Q: The target is an HTH hxlR-type domain-containing protein from Actinomycetes.

Target sequence: MVGHAPARDQDDGPLADCPDSALVPPGHEPHCPVDITIATLGGRWTPLVLREFLRRGQATYSELSAALPALSDKVLSDRLAQLTSAGVIERHRTPGWPPRVRYLLTSQGRALEPVVRSMWEWGTARRDALS

Starting minibinder: MSLEEKVRELLEKMEEAKEIKDPDSEEFQEASDEIIILLADVIEDLEDEELAKELKKYFKAIIHAMEDASAQDKGAKAAEELVKVLRKYLEENQ

In silico complex, binder last:
Amino acid sequence: MVGHAPARDQDDGPLADCPDSALVPPGHEPHCPVDITIATLGGRWTPLVLREFLRRGQATYSELSAALPALSDKVLSDRLAQLTSAGVIERHRTPGWPPRVRYLLTSQGRALEPVVRSMWEWGTARRDALS
Amino acid sequence: MSLEEKVRELLEKMEEAKEIKDPDSEEFQEASDEIIILLADVIEDLEDEELAKELKKYFKAIIHAMEDASAQDKGAKAAEELVKVLRKYLEENQ
Repeated sequence: MVGHAPARDQDDGPLADCPDSALVPPGHEPHCPVDITIATLGGRWTPLVLREFLRRGQATYSELSAALPALSDKVLSDRLAQLTSAGVIERHRTPGWPPRVRYLLTSQGRALEPVVRSMWEWGTARRDALS
Repeated sequence: MSLEEKVRELLEKMEEAKEIKDPDSEEFQEASDEIIILLADVIEDLEDEELAKELKKYFKAIIHAMEDASAQDKGAKAAEELVKVLRKYLEENQ
């Protein structure tokens, strides 16, 4: 649509307008890529749980609970369900006997590493400025 | 949902899971996951610290049984005790 003449001609970048967001009826999920990411990573603890998977590749519930002792079981359970529903991690039974159940980071979940890295970089700069 | 409603739903899910004949089925695994999520939620809402400690003990035993089949007997016992405690809770709070 060449007739669009915004004050800044940046229609194809991450700061471009999300036209579907303006037209989404109440109760519909918007298609803005940022809103999709927020739906996946929403909540303070969700990126930190994801970070544990990025470090480990897989984990049991007990390993995550031990690594993140500040998280209540409710928060950890909710975040694992959230990440599983989004396809970021998946529940997997280890072959053999006795079988063991673990959560595995998916390829889709590994693709979120740059997002977590950007969060870390910004937070690091802010922490250093506040020191 | 109120705490009483969460406890009632948790109990219902646990009793439905007892009817699943194959514990290796996807159906049983999904039921177990729902139970763990609900149980963690109930524990967080409890104001009674001693009851919350007791339920946390059952929660950990059930989780361990899901992660290590050698812990299944302990997990099953914890689930039986949990059902009894939840039923008592509902009777006392009706």

A: All structures and binding effects discussed here are computed predictions, not measurements.

Q: What does I37M+E44T do? Binder I37 grazes target S77, D78 and A81, while E44 hydrogen-bonds to target S72 and rests against K74.

A: The predicted effect is strongly negative, with no reliable placement on the target. Threonine may be too short to replace glutamate, though methionine could also be responsible.

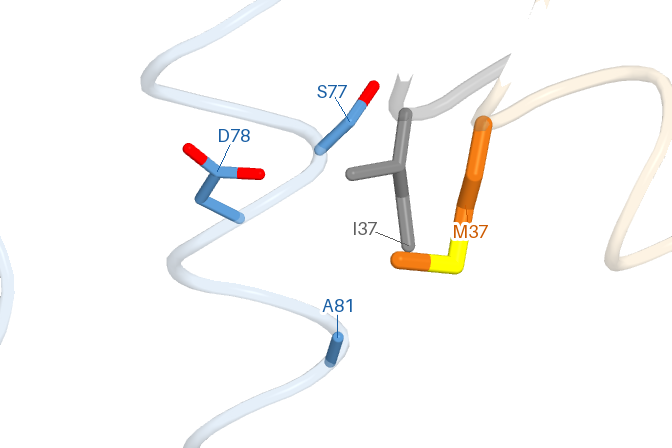
I37M beside target S77, D78 and A81, with the old side chain gray, the new one orange and target residues blue. In every panel, a dashed line is a polar contact in that particular model; the discussion ignores those that don't recur across predictions.

Q: What about D33E+Q72F? D33 forms a salt bridge with target R91, and Q72, in binder helix 4, has no lasting contact.

A: The pair is predicted to be advantageous and becomes the running best. E33 lies against R91 without the bridge, F72 meets target W97 and P98, and binder M66 gains contact with target V101. Covering those nonpolar rings plausibly helps, but neither change is isolated.

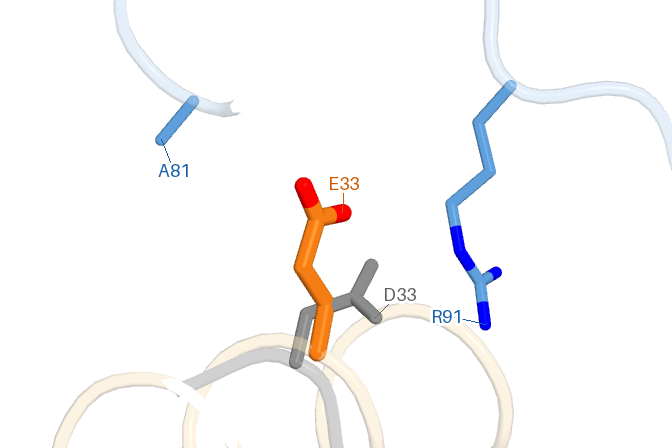
D33E with target A81 and R91.

Q: Next is D24E+Q29L+F59N. Loop residue D24 pairs with target R93 and the G96 backbone, Q29 touches target R91 and R93, and F59 sits against target Y61 and D73.

A: This is predicted to be very damaging. E24 touches R93 and target W97 without a salt bridge, L29 keeps only R93, and N59 hydrogen-bonds to D73 but leaves Y61. Losing aromatic packing and charge pairing together may explain it.

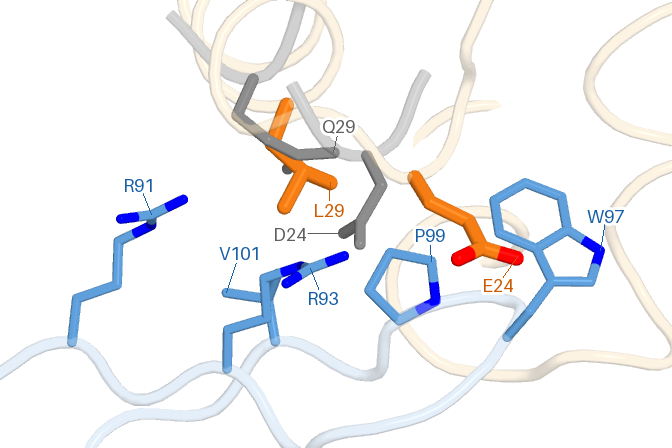
D24E+Q29L near target R91, R93 and W97, with the old binder laid onto the new pose.

Q: And E26D+M66D? E26 brushes target R93, while M66 lies against target V101 and shares a backbone hydrogen bond with it.

A: No dependable complex emerges, so the predicted effect is heavily negative. Aspartate probably makes a poor neighbour for a nonpolar valine, although E26D may contribute.

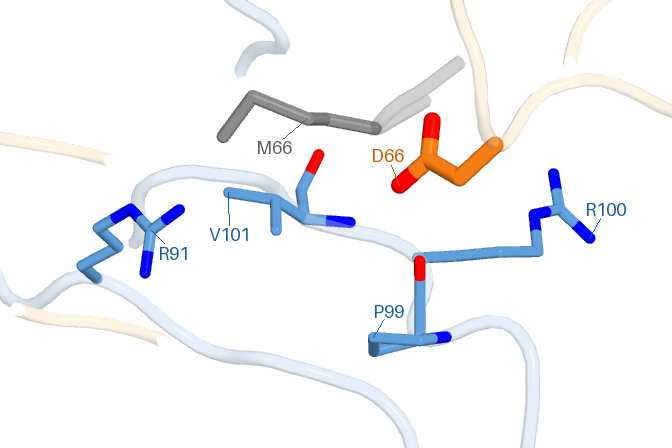
M66D near target V101 and R100, with the variant laid onto the earlier design's pose.

Q: How does D24E+Q29D+F72K fare? D24 and Q29 engage target R93, G96 and R91, and F72 covers target W97 and P98.

A: It is predicted to be damaging. D29 takes over the R93 salt bridge, and E24 and K72 touch W97, but position 72 loses P98. Binder contacts with target K74 and S72 also drop away. Lysine likely covers rings less well than phenylalanine.

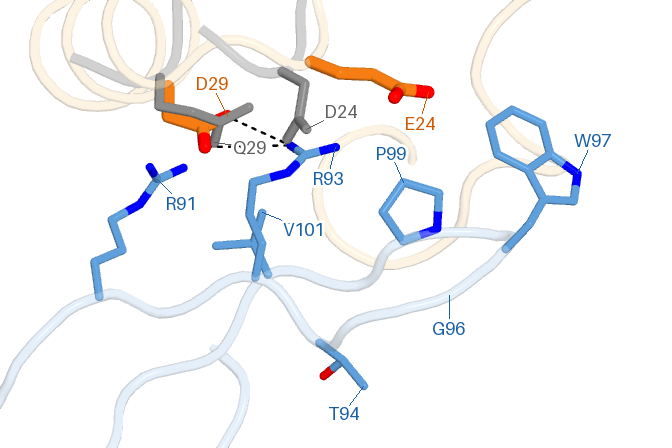
D24E+Q29D near target R91, R93 and W97.

Q: What happens with A69H+F72L? A69 nestles against target P98, and F72 against W97 and P98.

A: A large negative effect is predicted. H69 only skims W97, L72 has no stable partner, and binder M66 loses its packing on target V101. This target loop may prefer a small residue paired with a flat ring.

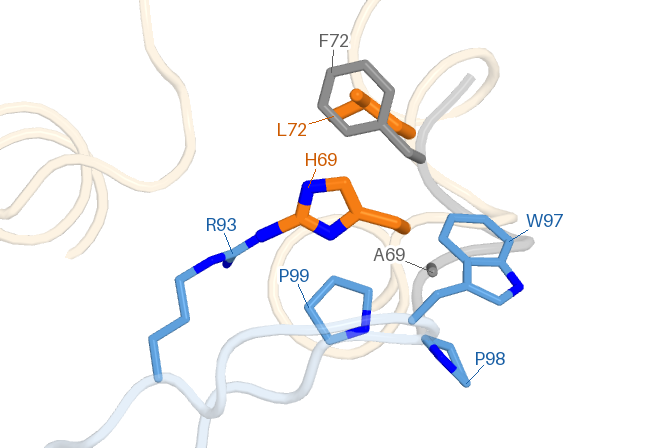
A69H+F72L near target W97, P98 and P99.

Q: And P23S+I36E? P23, in a binder loop, rests on target W97, and I36, in helix 2, grazes target S77.

A: They are predicted to be highly damaging, even though S23 hydrogen-bonds to target R93 and E36 forms a salt bridge with R91. Binder E44 loses its bond to target S72. The new polar contacts may not repay the loss of two nonpolar side chains.

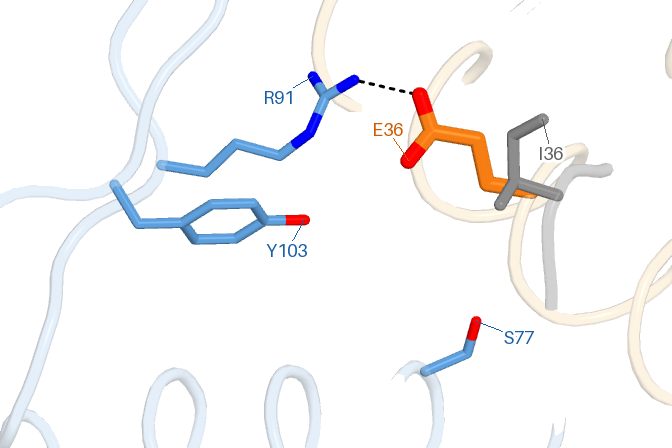
I36E with target S77, R91 and Y103.

Q: What of E44D+I63Q? E44 reaches target S72 and K74, and I63, in helix 3, leans on target Y61.

A: The predicted effect is sharply negative, and the binder finds no trustworthy position. Aspartate keeps the charge with less reach, while glutamine puts a polar group against an aromatic ring. Either could matter.

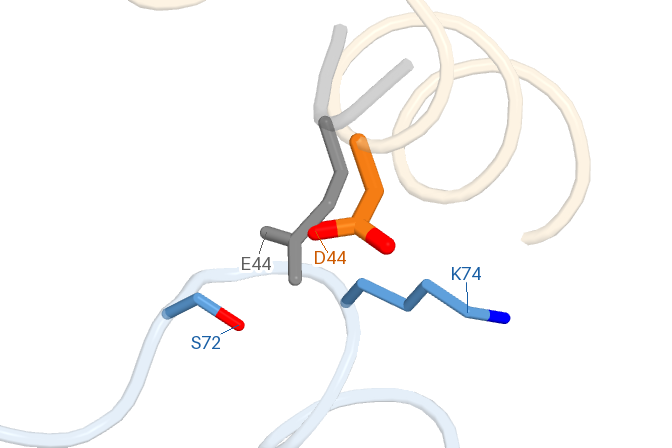
E44D with target S72 and K74.

Q: Then comes I63F+F72L, replacing the binder's contacts with target Y61 and with W97 and P98.

A: This is predicted to be severely damaging, with no credible docked structure. Phenylalanine might crowd Y61, but F72L appears in both this and an earlier poor variant, making it a suspect too.

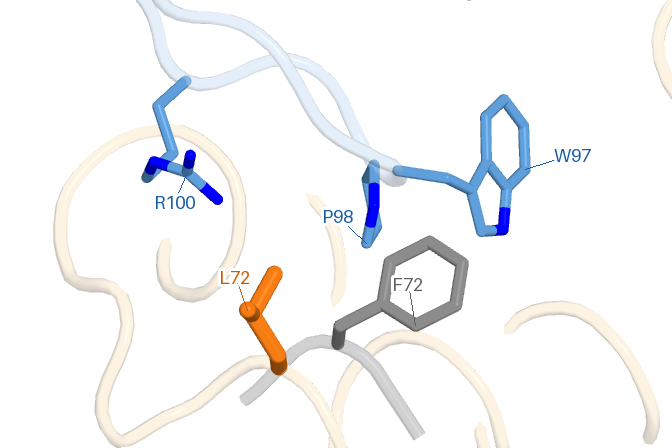
F72L near target W97, P98 and R100.

Q: How about P23I+I63V+F72W? P23 touches target W97, I63 touches Y61, and F72 spans W97 and P98.

A: The predicted effect is negative. I23 and V63 keep their partners, but W72 holds only W97, and binder Q29 loses a hydrogen bond to target R91. A larger ring does not necessarily fit better, and valine may cover less of Y61.

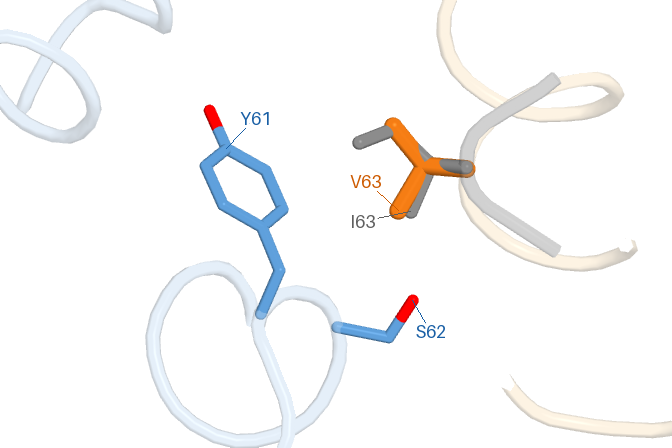
I63V with target Y61 and S62.

Q: What does F28W+I37L bring? Both lie in helix 2, where F28 has no persistent target contact and I37 skims target S77, D78 and A81.

A: A positive effect is predicted, and both join the running best. W28 reaches target P99 and V101, while L37 settles against S77 and A81. Binder P23, Q29 and S32 gain hydrogen bonds to target R93 or R91, though E44 loses target S72. Better filling of loose spaces is the likely benefit.

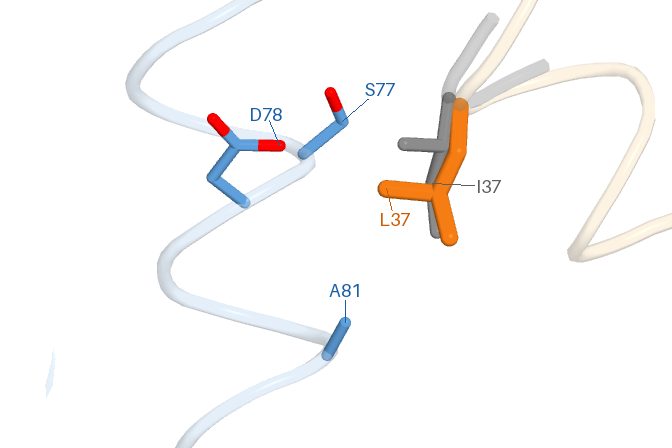
I37L with target S77, D78 and A81.

Q: And P23L+E33R+I36L? P23 now has a backbone hydrogen bond with target R93, E33 lies against R91, and I36 brushes S77 and R91.

A: The set is predicted to be very damaging and yields no convincing complex. Arginine facing target R91 suggests charge repulsion, though the other changes cannot be excluded.

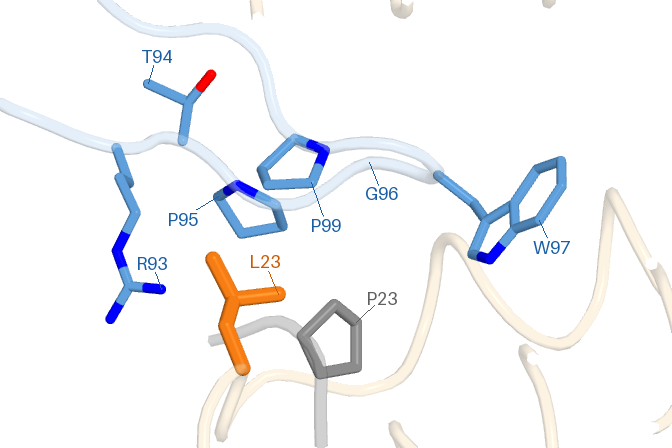
P23L near target R93, P95 and W97.

Q: What about D24N+A40E+F72Y? D24 holds target R93, P95 and G96, A40 sits against target D73 and K74, and F72 covers W97 and P98.

A: The predicted effect is strongly negative, and the binder docks differently. N24 hardly reaches R93, E40 has no regular partner, and Y72 moves to target R91 and V101. Removing a salt bridge and placing an acid near D73 may both disfavor the earlier arrangement.

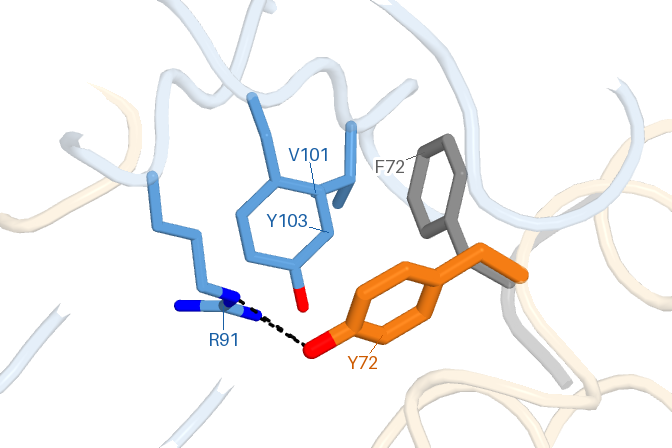
F72Y near target R91, V101 and Y103, with the old binder laid onto the new pose.

Q: Next is A40P+K60R. A40 touches target D73 and K74, while K60, in helix 3, makes no sustained contact.

A: These are predicted to be advantageous and are carried forward. P40 keeps both partners, and R60 forms a salt bridge with D73 and a hydrogen bond to target S65, while binder Q29 loses packing on target R93. Arginine's reach may account for the gain, but proline, usually awkward in a helix, is never tested separately.

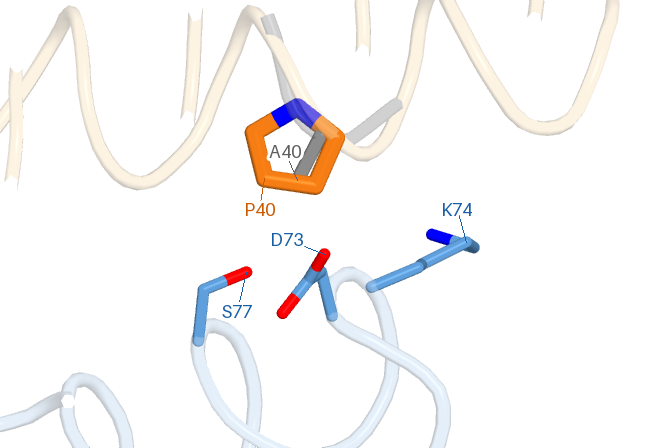
A40P with target D73, K74 and S77.

Q: And S25P+A65G+A71L? Binder S25 and A71 have no consistent target contact, and A65 just grazes target P99.

A: The predicted effect is positive, so all three enter the running best. P25 rests on target R93 and binder E33 gains a salt bridge with R91, while P23 and W28 lose contacts with R93. Proline may suit the start of helix 2. Neither G65 nor L71 steadily touches the target, so contacts leave their roles unexplained.

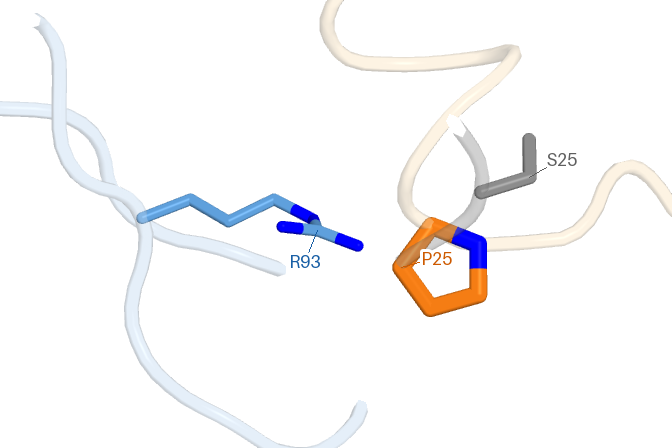
S25P with target R93.

Q: What follows from E26D+W28E+E67F? E26 brushes target R93, and W28 lies on P99. E67 touches target T60 and hydrogen-bonds to the Y61 and S62 backbone and the S62 side chain.

A: They are predicted to be extremely damaging, leaving no reliable pose. Phenylalanine cannot make those hydrogen bonds, and glutamate probably replaces tryptophan poorly against a proline.

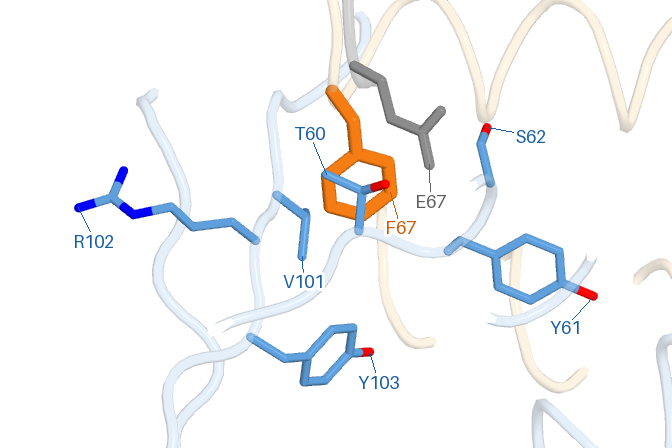
E67F near target T60, Y61 and S62.

Q: How does F59A+A69E do? F59 presses against target Y61 and D73, and A69 against P98.

A: Its predicted effect is markedly negative, with the binder's position left uncertain. Alanine likely leaves a gap beside Y61, while glutamate brings bulk and charge to P98.

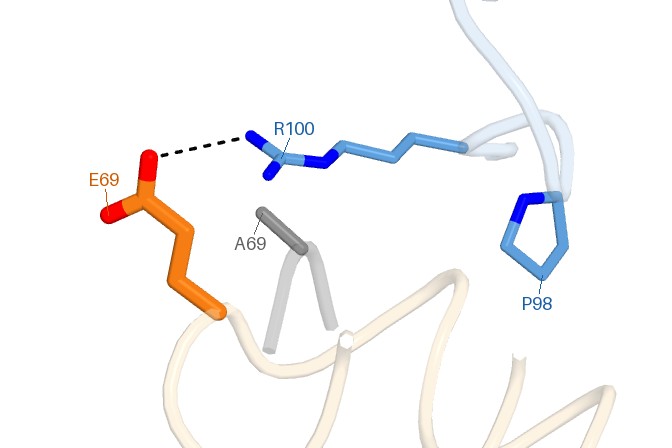
A69E with target P98 and R100.

Q: And E44Q+E67D? E44 now only rests against target K74, and E67 contacts target T60, Y61 and S62.

A: The pair is predicted to be damaging. Q44 still touches K74, and D67 keeps T60 and its hydrogen bonds to S62 but loses Y61. Added packing elsewhere does not compensate. Shorter reach at 67 or lost charge beside K74 could be the cause.

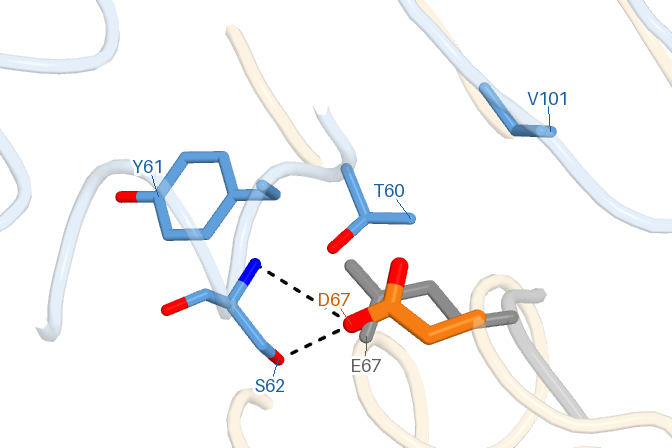
E67D with target T60, Y61, S62 and V101.

Q: Which design is best overall?

A: It carries S25P+F28W+D33E+I37L+A40P+K60R+A65G+A71L+Q72F and is predicted to bind far better than the start, with a confidently modelled interface.

Final sequence: MSLEEKVRELLEKMEEAKEIKDPDPEEWQEASEEIILLLPDVIEDLEDEELAKELKKYFRAIIHGMEDASLFDKGAKAAEELVKVLRKYLEENQ

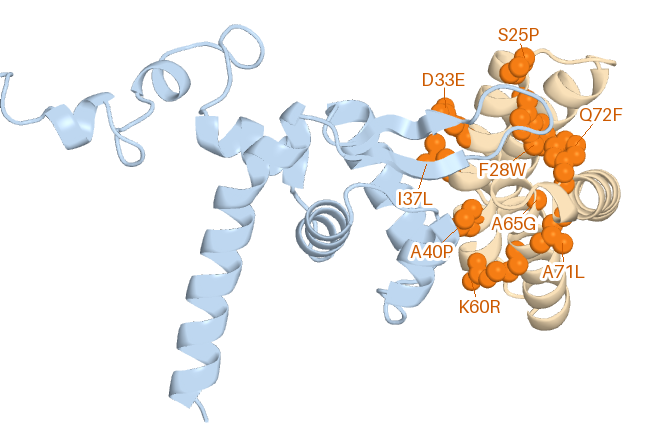
The final complex, with the target pale blue, the binder pale orange and side chains that differ from the start as orange spheres.

Q: What does this target want from a binder?

A: The predictions favor nonpolar cover for its exposed rings: binder F59 and I63 on target Y61, and binder W28, small A69 and aromatic F72 along target W97 to P99. Binder M66 adds packing and a backbone bond at target V101.

Around these, they favor matched polar partners. Binder E67 reaches the target's Y61 and S62 backbone, while Q29, S32 and E33 engage target R91, and P25 and Q29 meet R93. Binder D41 and E44 face target K74, R60 pairs with D73, and compact P40 touches both.

Because changes always come in groups, individual preferences remain inferences. The predictions argue against shortening the glutamates at binder 44 and 67, putting positive charge opposite target R91, making the nonpolar contacts polar, or replacing F72, even with another aromatic residue.